Engineer: The target is a stress-response A/B barrel domain-containing protein, and the binder is a nanobody, numbered sequentially along its chain.

Target: MIKHIVMWKLKENDKDNDKFENAKTIKNKLESLNGVIPEIKYIEVGVNSEKFENNYDVVLVSEFDSFEDLDIYQKHPEHVKVGKFVKSVAEIRTAVDYEF

Starting nanobody: QVQLVESGGGVVQPGRSLRLSCAASGFTFRDNQMGWYRQAPGKQRELVASILPNSDVTYYADSVKGRFTISRDNSKNTMYLQMNSLKPEDTAVYYCAKIPRSRGGLGKNVWGQGTQVTVSS

Folding the sequences together gives this model.
């Protein structure tokens, strides 16, 4: 199986961005893909509960049967819609993908 | 034991409305993602709408968006589907589902027995 882990640091608050609301929106949009994209075998999104400047703001923890299924998930139209929103509010994206 | 019981199906004319109910028992209803699926004759079962444990967050298939509304009442362990402006294409058996957080290994939807919705002129 494949573990797909992504962390984001979000844009800071300004008149166009509310970091807390954006983090909650990412969680809601990604977790709503459960039952929509059958290749998702596990999905959980965490919002950082601590107010430290050094922490990342959002984490995705997800599982897939194979790297092929991960690719299908990432190219899925519903995921692409969510990815567009995430790109609009995120500063930094880092990811780890591994077999387990 | 998890149990899901659908009600409110029937035969209606195009343009009319129906409200489906799903009574749930055997689990902590408010902590679980719930959904409505449908299966038309000769088709695969498809997700129509889902609702996350926080009741403000919903998903709708494109074919029903703007016409159907999913809701839940956690105090009654009941999920609803309000179906407005019904079309013949909406004819199907509608299933309530408990959608698992983990779908790997033994993780599967838990299904109700279904309720028939027939939209005919």
């Amino acid at each position: 199986m494949i573990k797909h882990i992504v962390m984001w640091k979000l844009k800071e608050n300004d008149k166009d961005n509310d970091k807390f609301e954006n983090a909650k929106t990412i969680k809601n949009k990604l977790e709503s893909l459960n039952g929509v994209i059958p290749e998702i075998k596990y999905i959980e999104v965490g919002v950082n509960s601590e107010k430290f400047e050094n922490n990342y703001d959002v984490v995705l923890v997800s599982e897939f049967d194979s790297f092929e299924d991960l690719d299908i998930y990432q190219k899925h139209p519903e995921h692409v819609k969510v990815g567009k929103f995430v790109k609009s509010v995120a500063e930094i994206r880092t990811a780890v993908d591994y077999e387990f | 034991q998890v149990q899901l019981v659908e009600s409110g199906g029937g035969v209606v004319q195009p343009g009319r409305s129906l409200r489906l109910s799903c009574a749930a028992s055997g689990f902590t209803f408010r902590d679980n993602q719930m959904g409505w699926y449908r299966q038309a004759p000769g088709k695969q079962r498809e997700l129509v709408a889902s609702i996350l444990p926080n009741s403000d967050v919903t998903y709708y298939a494109d074919s029903v968006k703007g016409r159907f509304t999913i809701s839940r009442d956690n105090s009654k362990n009941t999920m609803y589907l309000q179906m407005n402006s019904l079309k013949p294409e909406d004819t199907a058996v509608y299933y309530c589902a408990k959608i698992p957080r983990s779908r790997g290994g033994l993780g599967k939807n838990v299904w109700g027995q279904g309720t028939q919705v027939t939209v005919s002129s």

Where do they meet?

Analyst: The site spans a helical patch around target N28, a loop carrying N34 and V36, and a strand running through K41 to E44. The nanobody's CDR2 lies against the helix and loop, while CDR3 reaches the strand. All structures and outcomes here are model predictions, so experiments might show something different.

Engineer: Is the Y59L/R101M mutant an improvement over the starting design?

Analyst: No, it is a predicted step backward. In the starting design, Y59 in CDR2 rests against target V36, while R101 in CDR3 lies against target Y42 and forms a salt bridge with E44. The mutant cannot be placed reliably. Losing the ring, the charge or both could be responsible. The starting design remains our template, the best so far, on which each mutant is built.

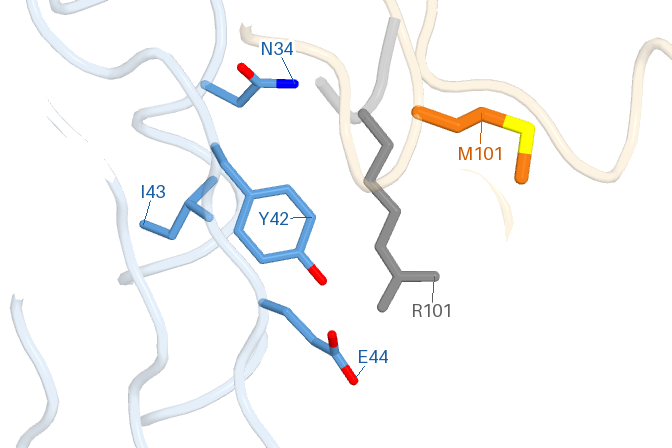
R101M is shown with the old side chain in gray, the new one in orange, and target N34, Y42, I43 and E44 in blue. In every panel, a dashed line is a polar contact in that particular model; the text follows the consensus of the predictions, so the two can differ.

Engineer: Is complex formation favoured or disfavoured by Q33S?

Analyst: Disfavoured, in the prediction. Q33 in CDR1 hydrogen-bonds to target N34, including its backbone. Serine may be too short to do the same, though the mutant's position is too uncertain to confirm that.

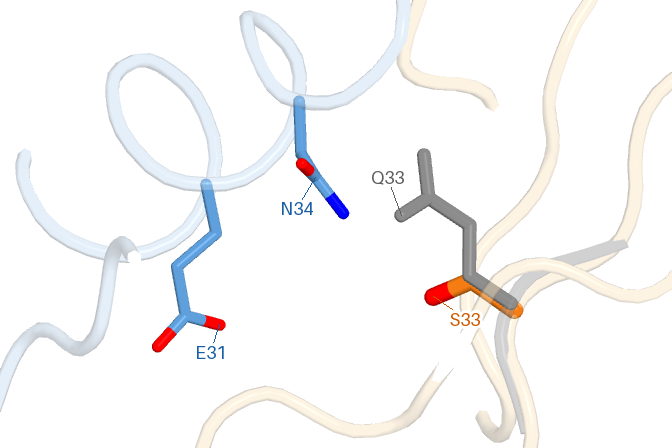
Q33S is overlaid on the template's pose beside target E31 and N34.

Engineer: In terms of binding, is P100A an improvement or a regression?

Analyst: A predicted improvement, and it joins the template. This CDR3 position keeps its backbone hydrogen bond to target N34, but its neighbours shift. Binder R101 gains a hydrogen bond to the backbone of target I43, and binder R103 trades its contacts with target K41 for packing and a hydrogen bond with Y42. Removing proline's constraint may let the loop settle better along the strand.

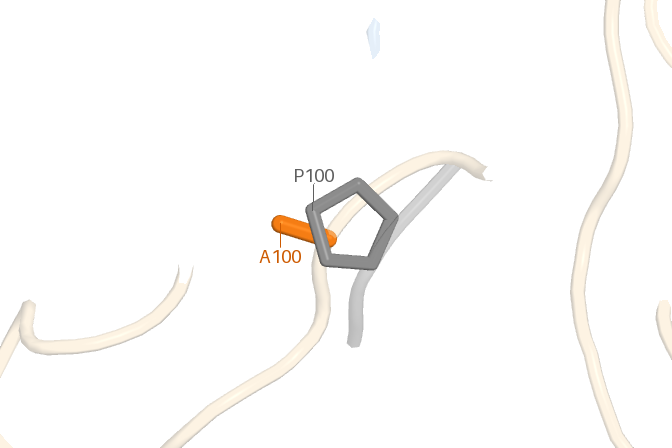
P100A is shown in close-up, with no target residue near enough to be drawn.

Engineer: Would you expect Y59K to destabilise the complex?

Analyst: Yes, it is likely to be greatly destabilised, and no dependable binding arrangement emerges. The broad ring covering target V36 gives way to a flexible, charged chain, probably a poor partner for a nonpolar valine.

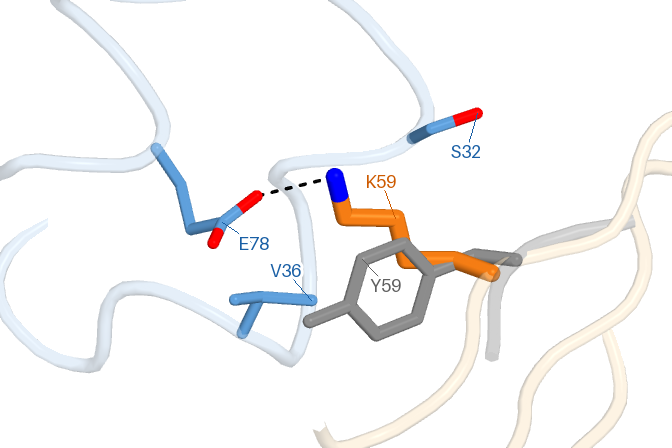
Y59K is shown with target S32, V36 and E78.

Engineer: How does Y59T affect the thermodynamic favourability of binding?

Analyst: It goes down in the model. Threonine only grazes target S32 and V36, so it seems too small to replace the ring. Binder D62 also moves away from the like-charged target E78, but any relief is apparently insufficient.

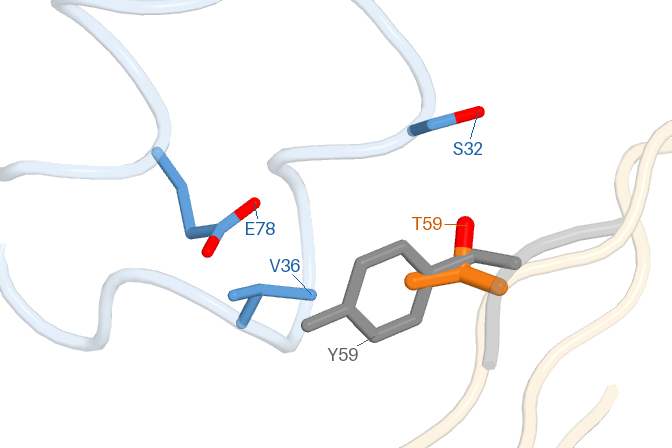
Y59T appears beside target S32, V36 and E78.

Engineer: Does Y59V reduce affinity for the target?

Analyst: Yes, predicted affinity decreases. Valine settles against target S32 instead of V36, and binder L52 loses its contact with target N28. Being hydrophobic seems not to be enough here without the reach of a ring.

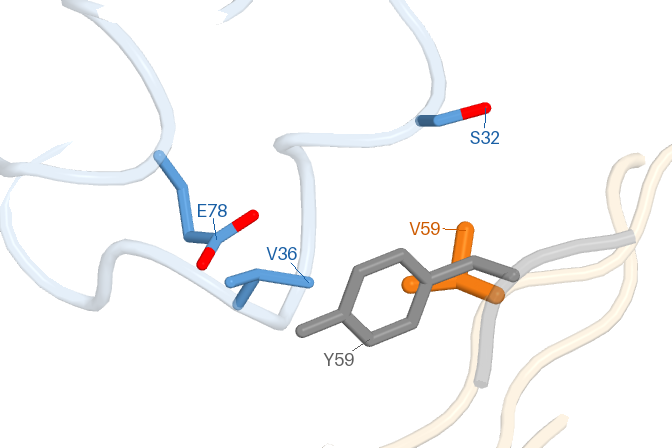
Y59V is drawn with target S32, V36 and E78.

Engineer: Is R103W an improvement over the template?

Analyst: No, it is predicted to be a large step backward. The template's R103 lies against target Y42, hydrogen-bonds to it and forms a salt bridge with E44. The mutant has no reliable placement, so the cause is unclear, but a bulky, rigid indole may not fit this part of CDR3.

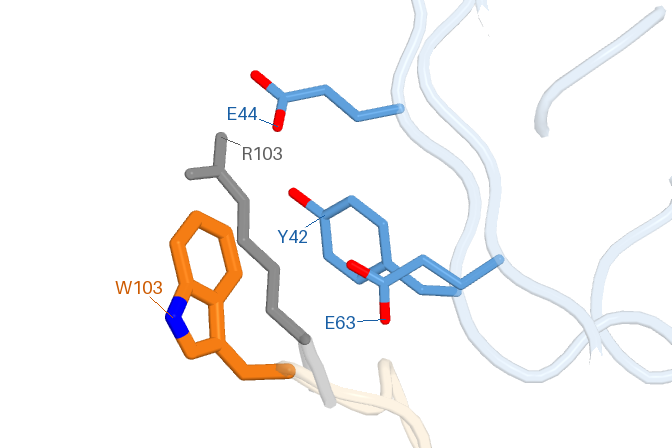
R103W is shown near target Y42, E44 and E63.

Engineer: Is complex formation favoured or disfavoured by A100G/R103K?

Analyst: Strongly disfavoured, according to the model, which finds no convincing fit. Glycine could loosen the backbone that bonds to target N34, while lysine keeps the charge but lacks arginine's flat end for lying against target Y42. Their effects cannot be separated here.

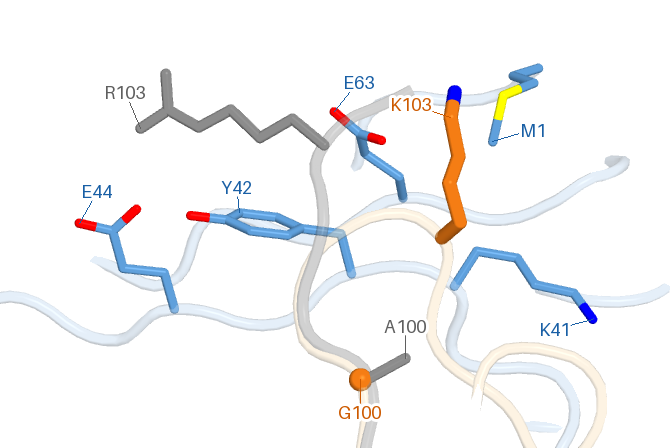
A100G/R103K is overlaid on the template's pose with target M1, K41, Y42, E44 and E63.

Engineer: For binding, is Y59N an improvement or a regression?

Analyst: A large predicted regression, with the nanobody's position left uncertain. Asparagine is short and polar, so it presumably cannot cover target V36 as tyrosine does.

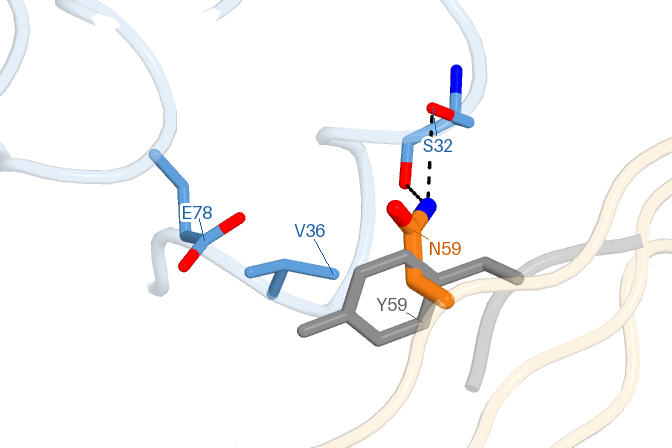
Y59N appears with target S32, V36 and E78.

Engineer: Would you expect G105Q to destabilise the complex?

Analyst: Yes, it is likely destabilised. G105 in CDR3 just brushes target M1, K41 and E63, and the mutant has no well-defined fit. A side chain may crowd this spot, or the loop may need a backbone shape that suits glycine.

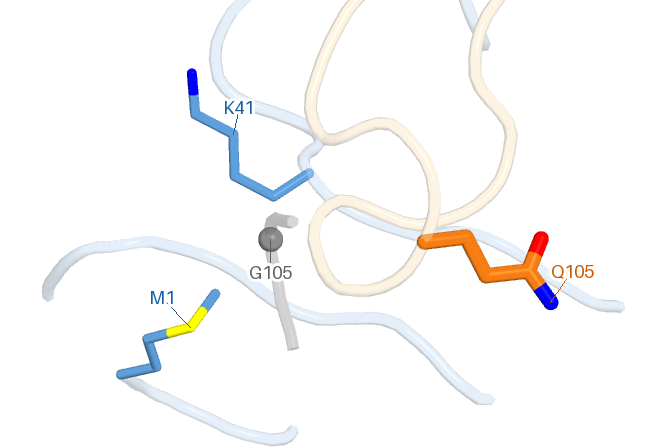
G105Q is overlaid on the template's pose near target M1 and K41.

Engineer: What does I99D do to the favourability of binding?

Analyst: It falls sharply in the prediction. I99 in CDR3 sits against target N34, and the mutant cannot be positioned with confidence. Aspartate would put a charge where a nonpolar side chain packs, and shielding a charge from water is usually costly.

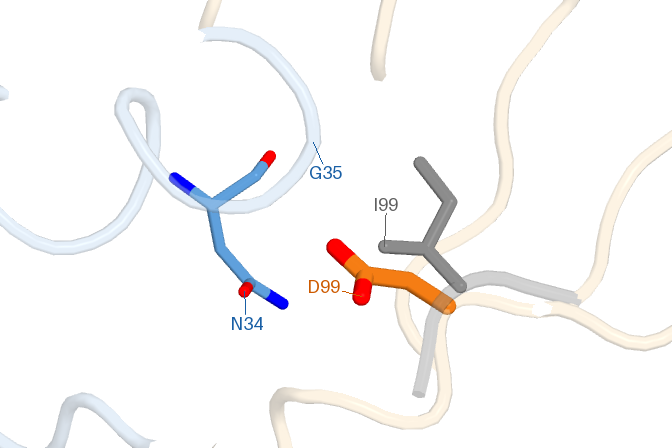
I99D is overlaid on the template's pose beside target N34 and G35.

Engineer: Does Y59F/S102E reduce affinity?

Analyst: No, predicted affinity increases, and both mutations enter the template. Binder F59 keeps the contact with target V36 and adds packing against E78. In CDR3, S102 only skims target K41, Y42 and E63, and E102 likewise skims K41 and Y42. Dropping the hydroxyl may let the ring sit more snugly, but neither mutation can take the credit alone.

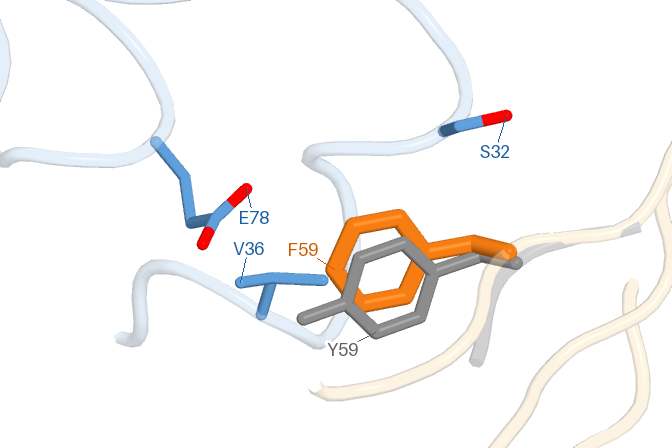
Y59F is shown with target S32, V36 and E78.

Engineer: Is F59Y/E102N an improvement over that template?

Analyst: No, it is a large step backward in the model. The restored tyrosine touches target V36 but loses the packing against E78. Binder N102 stays at the fringe of target K41 and Y42, while binder R101 stops packing against target E44. This fits a preference for phenylalanine, but both positions change, and these modest contact differences do not readily explain so large a drop.

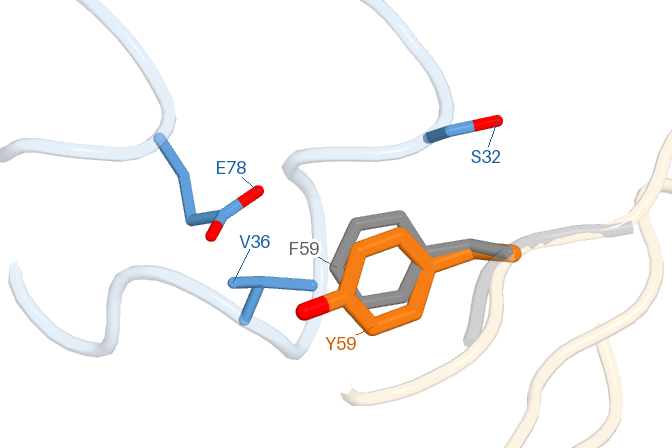
F59Y is drawn beside target S32, V36 and E78.

Engineer: Is complex formation favoured or disfavoured by V57Y?

Analyst: Favoured, the model predicts, so Y57 is carried forward. Valine at this CDR2 position reaches only target N28, whereas tyrosine extends along the helix over N28, K29 and S32. Binder S55 also gains a hydrogen bond to target N28. The broader coverage seems to outweigh changes at binder R103, which loses its hydrogen bond to target Y42 and approaches the like-charged target K3.

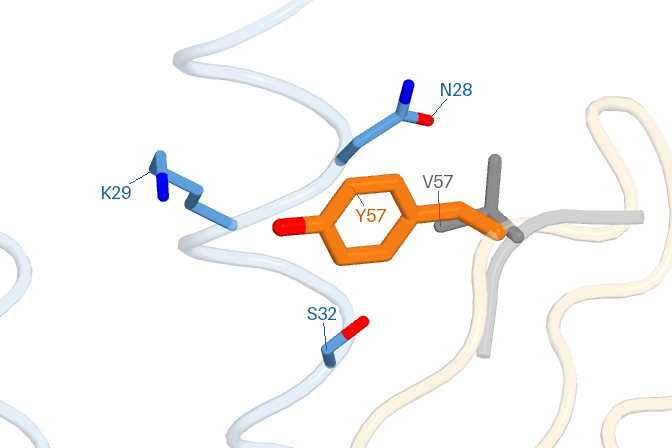
V57Y is shown with target N28, K29 and S32.

Engineer: In binding terms, is R103P an improvement or a regression?

Analyst: Neither; it is predicted to perform on par, and the template keeps R103. Proline retains the packing against target Y42, losing both the salt bridge with E44 and the unfavourable approach to K3. Those changes may cancel. A positive charge here therefore seems dispensable, at least in this template.

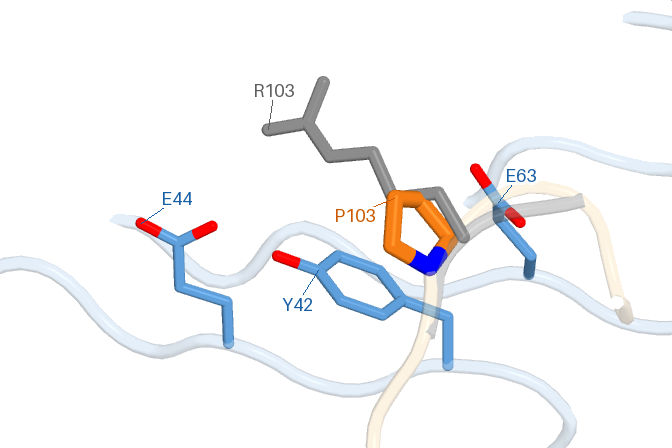
R103P appears near target Y42, E44 and E63.

Engineer: Would you expect Y57I to destabilise the complex?

Analyst: Yes, a less stable complex is expected. Isoleucine keeps the contact with target N28 but gives up K29 and S32, and binder S55 loses its hydrogen bond to target N28. Like valine, it seems too short to span the helical patch.

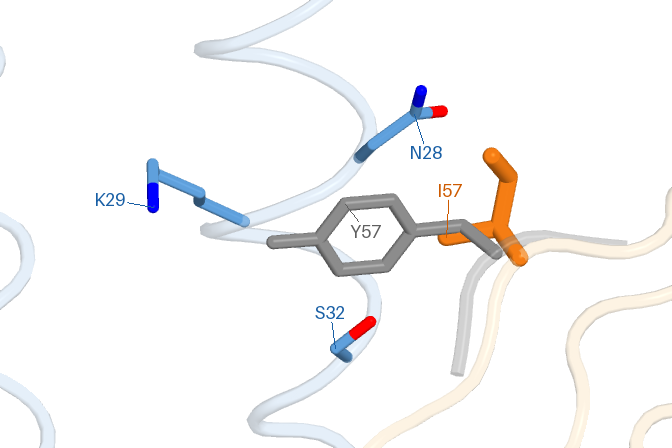
Y57I is drawn with target N28, K29 and S32.

Engineer: How is the favourability of binding affected by Y57Q?

Analyst: It drops steeply in the prediction, and no trustworthy arrangement is found. Glutamine has length, but it is flexible and polar, and probably cannot replace the flat surface that tyrosine lays over target N28, K29 and S32.

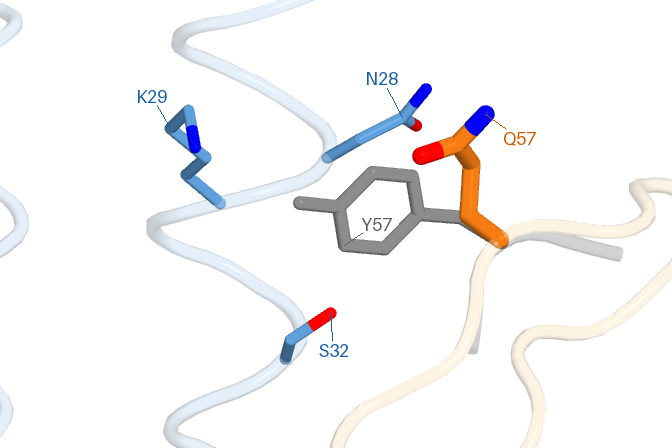
Y57Q is shown beside target N28, K29 and S32.

Engineer: Does R101L/E102L reduce affinity?

Analyst: Yes, computed affinity decreases, so the template stands. Its R101 forms a salt bridge with target E31, hydrogen-bonds to the backbone of I43 and lies against Y42 and E44. Leucine offers only packing, against target Y42 and I43. Binder position 102 remains peripheral either way. The lost polar contacts are a plausible cause, though E102L may contribute.

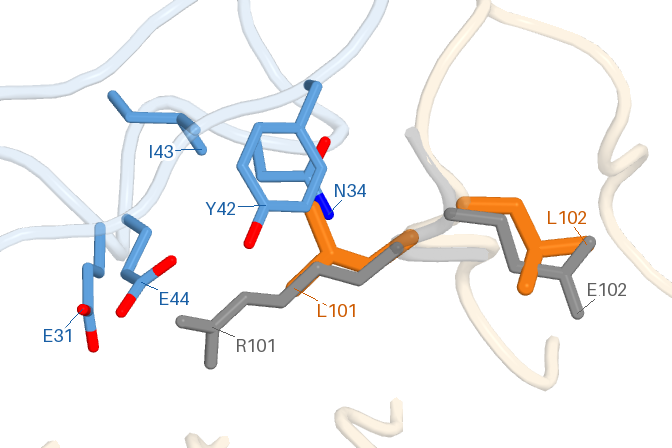
R101L/E102L is shown with target E31, N34, Y42, I43 and E44.

Engineer: Which design comes out best overall?

Analyst: The one carrying V57Y/Y59F/P100A/S102E. It is predicted to bind far better than the starting nanobody, with moderate confidence in the modelled interface.

Its sequence: QVQLVESGGGVVQPGRSLRLSCAASGFTFRDNQMGWYRQAPGKQRELVASILPNSDYTFYADSVKGRFTISRDNSKNTMYLQMNSLKPEDTAVYYCAKIARERGGLGKNVWGQGTQVTVSS

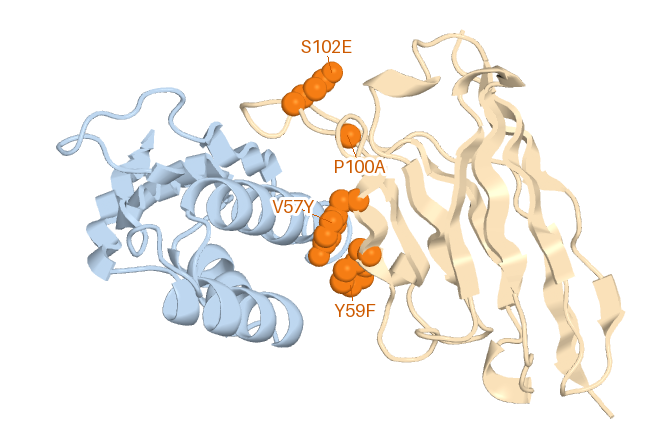
The final complex is shown with the target in pale blue, the binder in pale orange and the mutated side chains as orange spheres.

Engineer: What does this target want from a binder?

Analyst: The predictions favour aromatic rings in CDR2: tyrosine at 57 to span target N28, K29 and S32, and phenylalanine at 59 against target V36 and E78. F59 is favoured together with binder E102, whose own contribution is unresolved. Around target N34, they favour binder Q33 for hydrogen bonding, nonpolar I99 for packing, and alanine over proline at 100. Arginine at binder 101 appears to suit the acidic target residues E31 and E44, although it is only ever replaced alongside another mutation. Binder 103 accepts arginine or proline, both resting against target Y42.

On the binder, the predictions argue against non-aromatic replacements at 57 and 59, serine at 33, aspartate at 99, tryptophan at 103, glutamine in place of G105, and the A100G/R103K pair.